Client: The target is a glutaredoxin domain-containing protein from the Terrabacteria group.

Target sequence: MTQDRGASLGLSEGIIIYGTDWCPDCIRARRFLDRNKVAYTWIDTDKDRLAEAFVRHSNNGKRIVPTILFPDGTILAEPSDQALAEKLELPE

Starting nanobody: QLQLVESGGGLVQPGGSLRLSCEASGFTSNTIGEGWYRQAPGKQRELVAFIFSSGFPYYADSVKGRFTISRDNAKNTVYLQMNSLRPEDTAIYYCATMSAPGTYNARSEYYWGKGTPVTVSS

Modelled complex:
Amino acid sequence: MTQDRGASLGLSEGIIIYGTDWCPDCIRARRFLDRNKVAYTWIDTDKDRLAEAFVRHSNNGKRIVPTILFPDGTILAEPSDQALAEKLELPE
Amino acid sequence: QLQLVESGGGLVQPGGSLRLSCEASGFTSNTIGEGWYRQAPGKQRELVAFIFSSGFPYYADSVKGRFTISRDNAKNTVYLQMNSLRPEDTAIYYCATMSAPGTYNARSEYYWGKGTPVTVSS
């Protein structure tokens, strides 16, 4: 789809991070992605009850941040930099 | 730019059914999900139902068991099937998308349609 990004409902073309601005693990994950020039969308779970609902749904009722949704549908909760590197096929 | 167009509203008797449609067109990088909000006169806009890109549906307590949200990705359309309608469901229903522009580290925002009115009255 060369000209119609995001027109398709229900599709995620990029990485989505659910988390809080002050969570150390969220900050670390975002810095890792920034350092590697990986684009992502940030969603603040403290400001949106739908975001919190998704996080709890994804983590057996527990509010675990960051929760990261990848375009292939995989969800990682509180991943290490190594786990992110492996998932994205990046050097550490 | 993302455009959302609702249809399917109207006048219906209590206990009746309606199906709302929201067709999306335009551009955004990441869609987190789509859903329906409603606003009755003199009240704040409230969540009705939302379906995440993962497929997870979320419903307000007031509509659970009566309303069903679904998505047809081929048509870029989200539906709200409203059954067992009550006078309290009378409102303007707005389609909403939570999505982000195509820039790095973008924060999500809500995008809204113009609304489609629903009146439940005998």

Consultant: Every structure and effect discussed here is a prediction, with no binding measurements involved.

Client: What does M98R do? The binder's Met98, in CDR3, only grazes target Ile43, Asp48 and Leu50.

Consultant: The modelled interaction gets stronger, and this mutant becomes the parent for what follows. Arg98 forms a salt bridge with target Asp48, which probably outweighs the loss of binder Tyr110's hydrogen bond to the same residue.

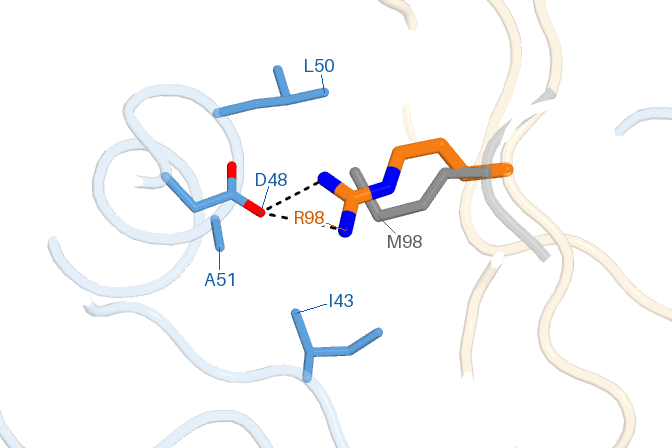
M98R, with the old side chain gray, the new one orange, and target Ile43, Asp48 and Leu50 blue. These views use one predicted model apiece and draw its polar contacts as dashes; only those that persist from model to model count as bonds in the text.

Client: And F52Y? Phe52 in CDR2 rests against target Leu50 and Phe54.

Consultant: It underperforms in silico. Tyrosine keeps both contacts and adds a hydrogen bond to the Leu50 backbone, but burying a hydroxyl in this nonpolar patch may cost more than that bond returns.

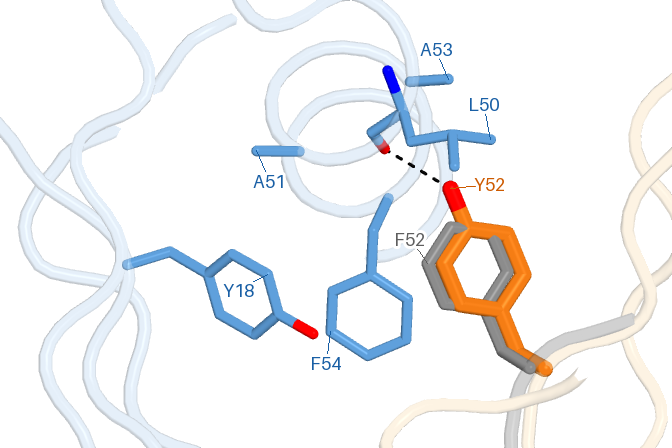
F52Y beside target Leu50 and Phe54.

Client: What about S29T, where the CDR1 serine has no lasting target contact?

Consultant: Predicted affinity is about the same, so the parent stays. Threonine finds no stable partner either.

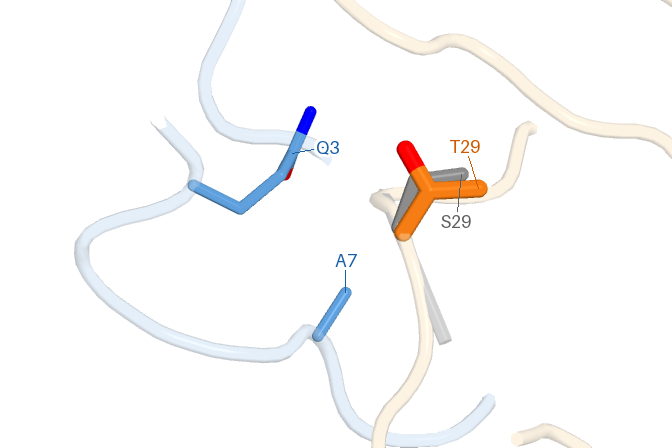
S29T with target Gln3 and Ala7.

Client: How does F52T fare, replacing the ring that meets target Leu50 and Phe54?

Consultant: It is expected to reduce affinity sharply. No reliable bound arrangement emerges, so there are no new contacts to read. Presumably threonine is too small and polar to replace the ring.

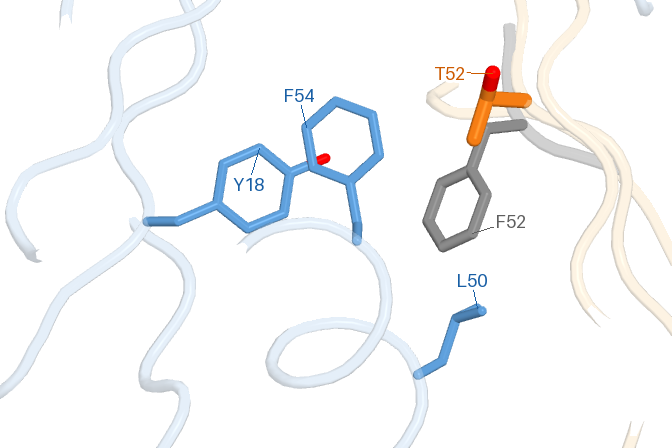
F52T near target Tyr18, Leu50 and Phe54.

Client: E34D shortens a CDR1 glutamate that touches target Leu9 and hydrogen-bonds to the Gly10 backbone. What follows?

Consultant: This mutant outperforms the parent in silico and replaces it. Binder Asp34 has no persistent target contact, and as the nanobody repositions, its Ser53 and Arg71 lose target Gly10 and Leu9, respectively. The contacts do not explain the gain.

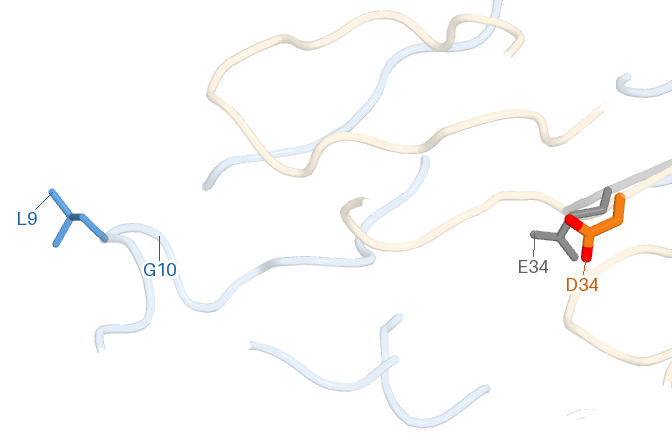
E34D alongside target Leu9 and Gly10.

Client: On that M98R+E34D parent, what about R107K? Arg107 in CDR3 lies against target Trp42, near the similarly charged Arg30.

Consultant: The modelled interaction is essentially unchanged, and arginine stays. The binder shifts, leaving lysine without a regular partner. Lost packing and eased repulsion may cancel.

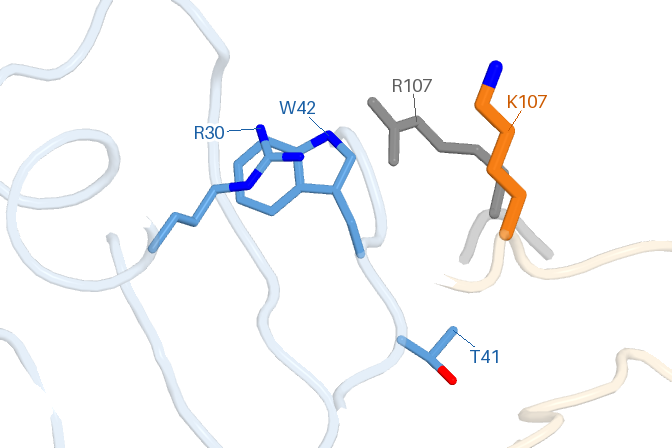
R107K with target Arg30 and Trp42.

Client: And F56L? Phe56 in CDR2 covers Ala53, Phe54 and His57 on a target helix.

Consultant: The modelled interaction gets weaker. Leucine retains only His57, and the repositioned binder's new contacts elsewhere do not compensate. A broad ring probably covers this helix better.

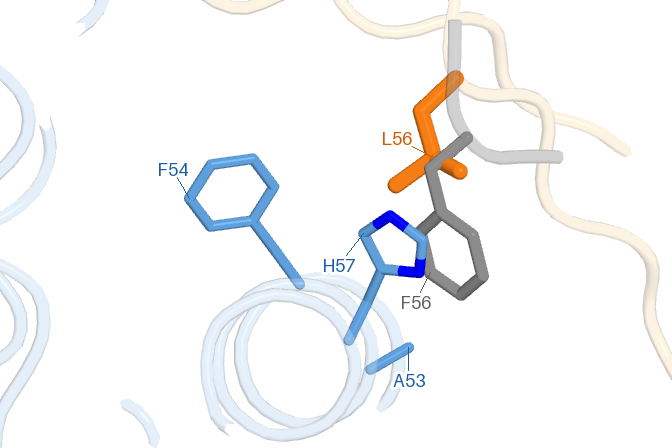
F56L beside target Ala53, Phe54 and His57.

Client: What does Y104W do? Tyr104 in CDR3 leans on the target's Asp34 and hydrogen-bonds to it.

Consultant: It performs much like the parent in silico and is not kept. With the binder reseated, tryptophan lies against target Asp34 and Lys37, perhaps trading the hydrogen bond for wider packing.

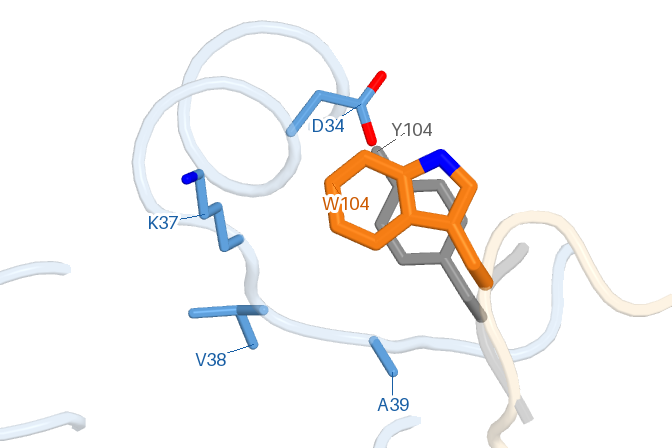
Y104W with target Asp34 and Lys37.

Client: And Y104D, replacing that same partner of target Asp34?

Consultant: That is expected to reduce affinity. The binder moves, and the new aspartate only brushes target Ala39. Lost bulk and repulsion from the target's Asp34 are plausible causes.

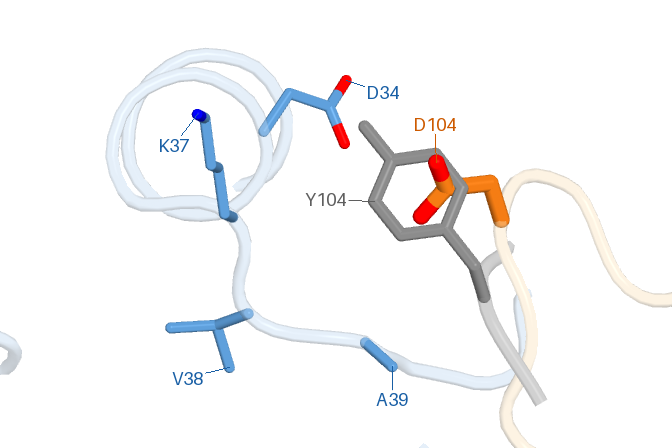
Y104D with target Asp34 and Ala39.

Client: What about S54T? Ser54 in CDR2 scarcely reaches target Phe54.

Consultant: This mutation is expected to enhance affinity and joins the parent. Thr54 nestles against target Phe54 and Leu69, while binder Ile32 gains contact with target Ile16. The added methyl group likely fits this nonpolar surface.

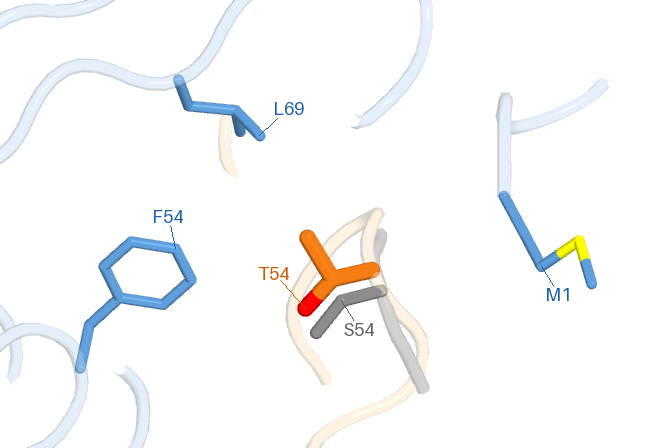
S54T beside target Phe54 and Leu69.

Client: Next door, binder Ser53 just skims target Leu69. How does S53W do?

Consultant: It underperforms the new parent in silico. Tryptophan reaches target Gly10, Leu11, Ser12 and Leu69 and hydrogen-bonds to Ser12, but the binder is displaced. Accommodating that bulk may compromise the overall fit.

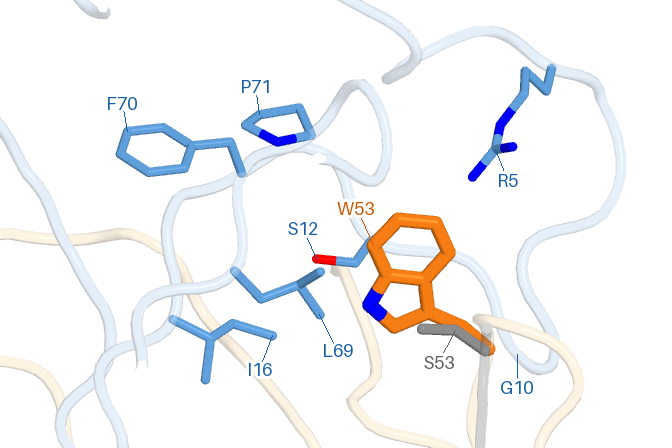
S53W among target Gly10, Ser12 and Leu69.

Client: And D34M, where the binder's aspartate has no consistent target partner?

Consultant: Expected affinity hardly moves, so aspartate stays. Methionine touches target Leu9, and the binder settles differently. Gains such as binder Tyr110 meeting target Leu50 may offset packing lost by binder Ile32, Phe56 and Tyr58.

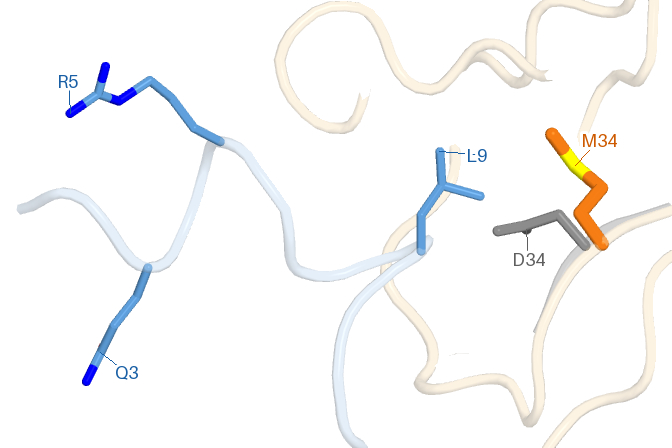
D34M with target Gln3, Arg5 and Leu9.

Client: What about A106S? Ala106 in CDR3 makes backbone-to-backbone hydrogen bonds with target Tyr40 and Trp42.

Consultant: It is about level in silico and is not carried forward. Serine keeps the Trp42 bond and exchanges the Tyr40 bond for one to Thr41. Binder Tyr104 also moves from target Asp34 to Lys37 and Ala39, in what looks like an even trade overall.

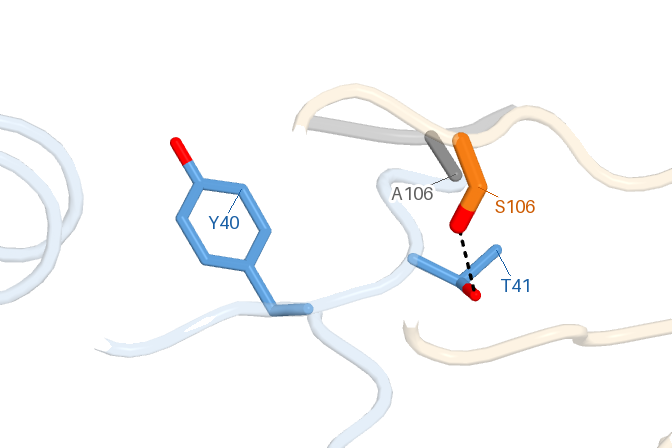
A106S beside target Tyr40 and Thr41.

Client: F50D changes a CDR2 ring that sits on target Leu50. What happens?

Consultant: Here the modelled interaction weakens. Aspartate still meets Leu50, but the binder shifts and its Arg98 loses the salt bridge to target Asp48. A charge probably suits this greasy spot poorly.

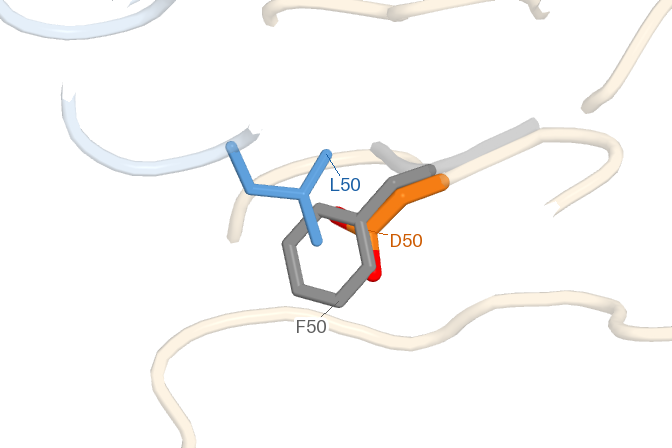
F50D next to target Leu50.

Client: What if D34G removes the binder's unpartnered aspartate side chain altogether?

Consultant: Modelled binding stays much the same, and the parent stands. Glycine only grazes target Leu9. In the altered arrangement, binder Asn30 and Thr31 engage target Ser12 and Ser8, respectively, possibly balancing packing lost by binder Ile32, Phe56 and Tyr58.

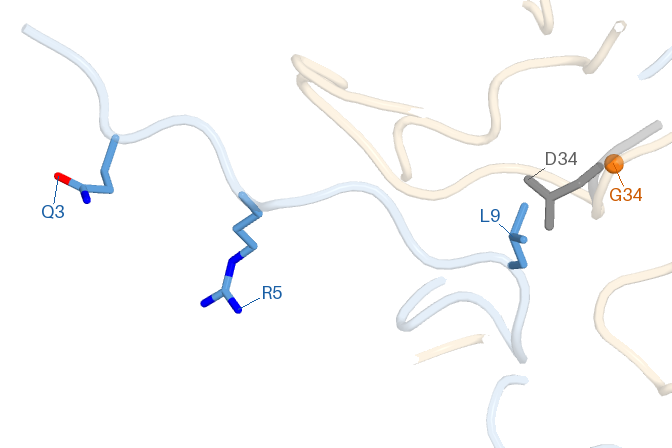
D34G with target Gln3, Arg5 and Leu9.

Client: And A100M? Ala100 in CDR3 tucks against the target's strand residues Ile16 and Thr41.

Consultant: Reduced affinity is expected. Methionine keeps both contacts and adds target Ser12, but the binder moves: its Ile32 leaves target Ile43, and its Tyr104 loses a hydrogen bond to target Asp34. The longer chain may be crowding the site.

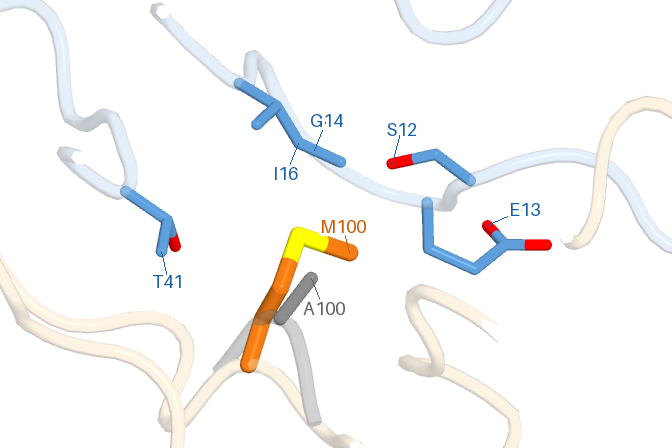
A100M near target Ser12, Ile16 and Thr41.

Client: How about T28L, at a CDR1 threonine with no sustained target contact?

Consultant: No appreciable change is predicted, so threonine remains. Leucine is similarly unengaged. A shift brings new contacts nearby, including binder Ala24 with target Leu9, without evident benefit.

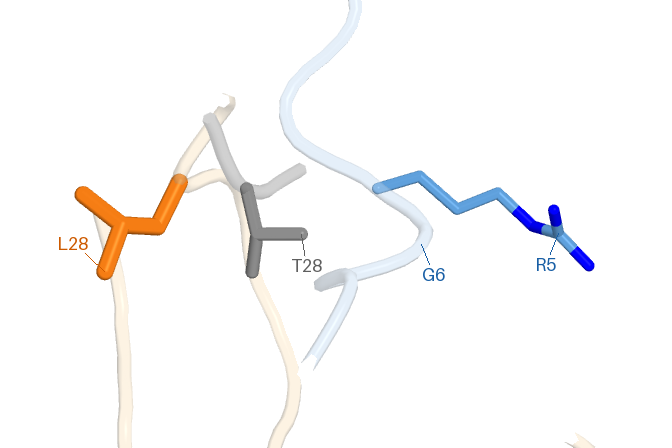
T28L with target Arg5 and Gly6.

Client: F52L swaps the binder's ring on target Leu50 and Phe54 for leucine. How does it fare?

Consultant: The modelled interaction gets far weaker, with no dependable bound structure. Together with the threonine and tyrosine results, this suggests the site needs a nonpolar aromatic ring.

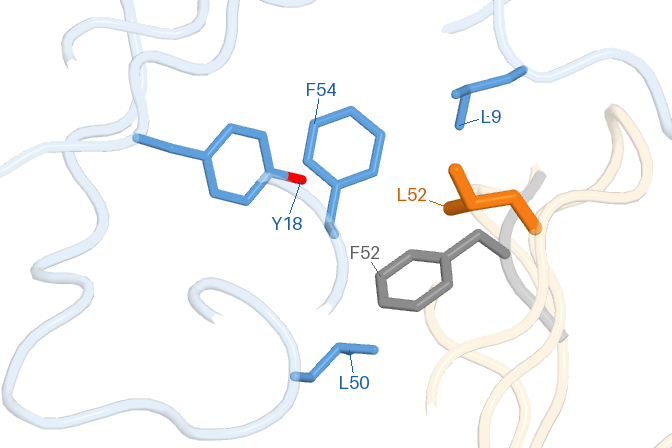
F52L near target Tyr18, Leu50 and Phe54.

Client: And Y104I? In this parent, binder Tyr104 rests on target Asp34 and hydrogen-bonds to both its side chain and backbone.

Consultant: It roughly matches the parent in silico and is not adopted. The binder adjusts, and isoleucine lies against target Lys37 and Ala39. Nonpolar packing can apparently stand in for tyrosine's hydrogen bonds.

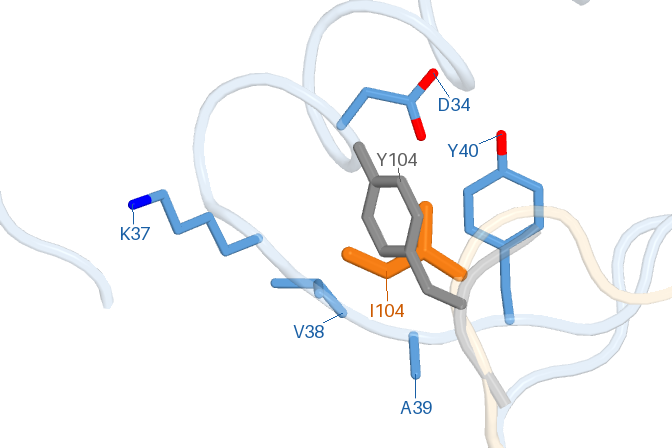
Y104I with target Asp34, Lys37 and Ala39.

Client: Which design comes out best overall?

Consultant: M98R+E34D+S54T, which far outperforms the starting nanobody in silico and has a confidently predicted interface.

Its sequence: QLQLVESGGGLVQPGGSLRLSCEASGFTSNTIGDGWYRQAPGKQRELVAFIFSTGFPYYADSVKGRFTISRDNAKNTVYLQMNSLRPEDTAIYYCATRSAPGTYNARSEYYWGKGTPVTVSS

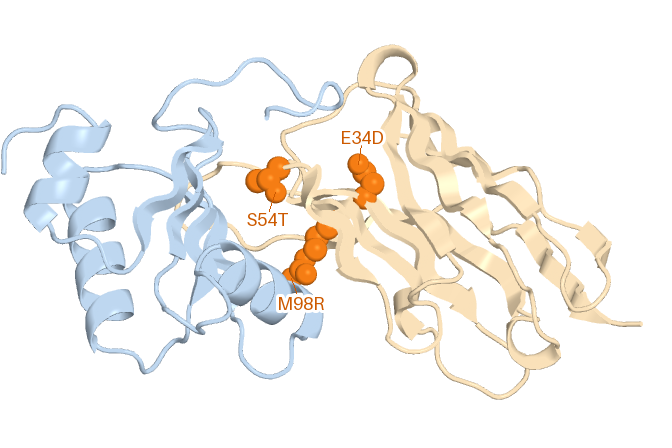
The whole final complex, with the target pale blue, the binder pale orange and the mutated side chains as orange spheres.

Client: What does this target want from a binder?

Consultant: The predictions favor a largely aromatic CDR2 face over the target helix bearing Leu50, Ala53, Phe54 and His57. Binder Phe52 is the most sensitive position tested, supported by Phe50 and Phe56, with Thr54 adding compact packing. They also favor arginine at binder position 98, opposite target Asp48, and a small Ala100 against the target's strands.

Binder position 104 accepts tyrosine, tryptophan or isoleucine. At binder position 34, aspartate, methionine and glycine fare alike, while glutamate is less favored.

The predictions argue against replacing binder Phe52, losing the ring at 56, placing aspartate at 50 or 104, and adding bulk at 53 or 100, even when that bulk creates new contacts.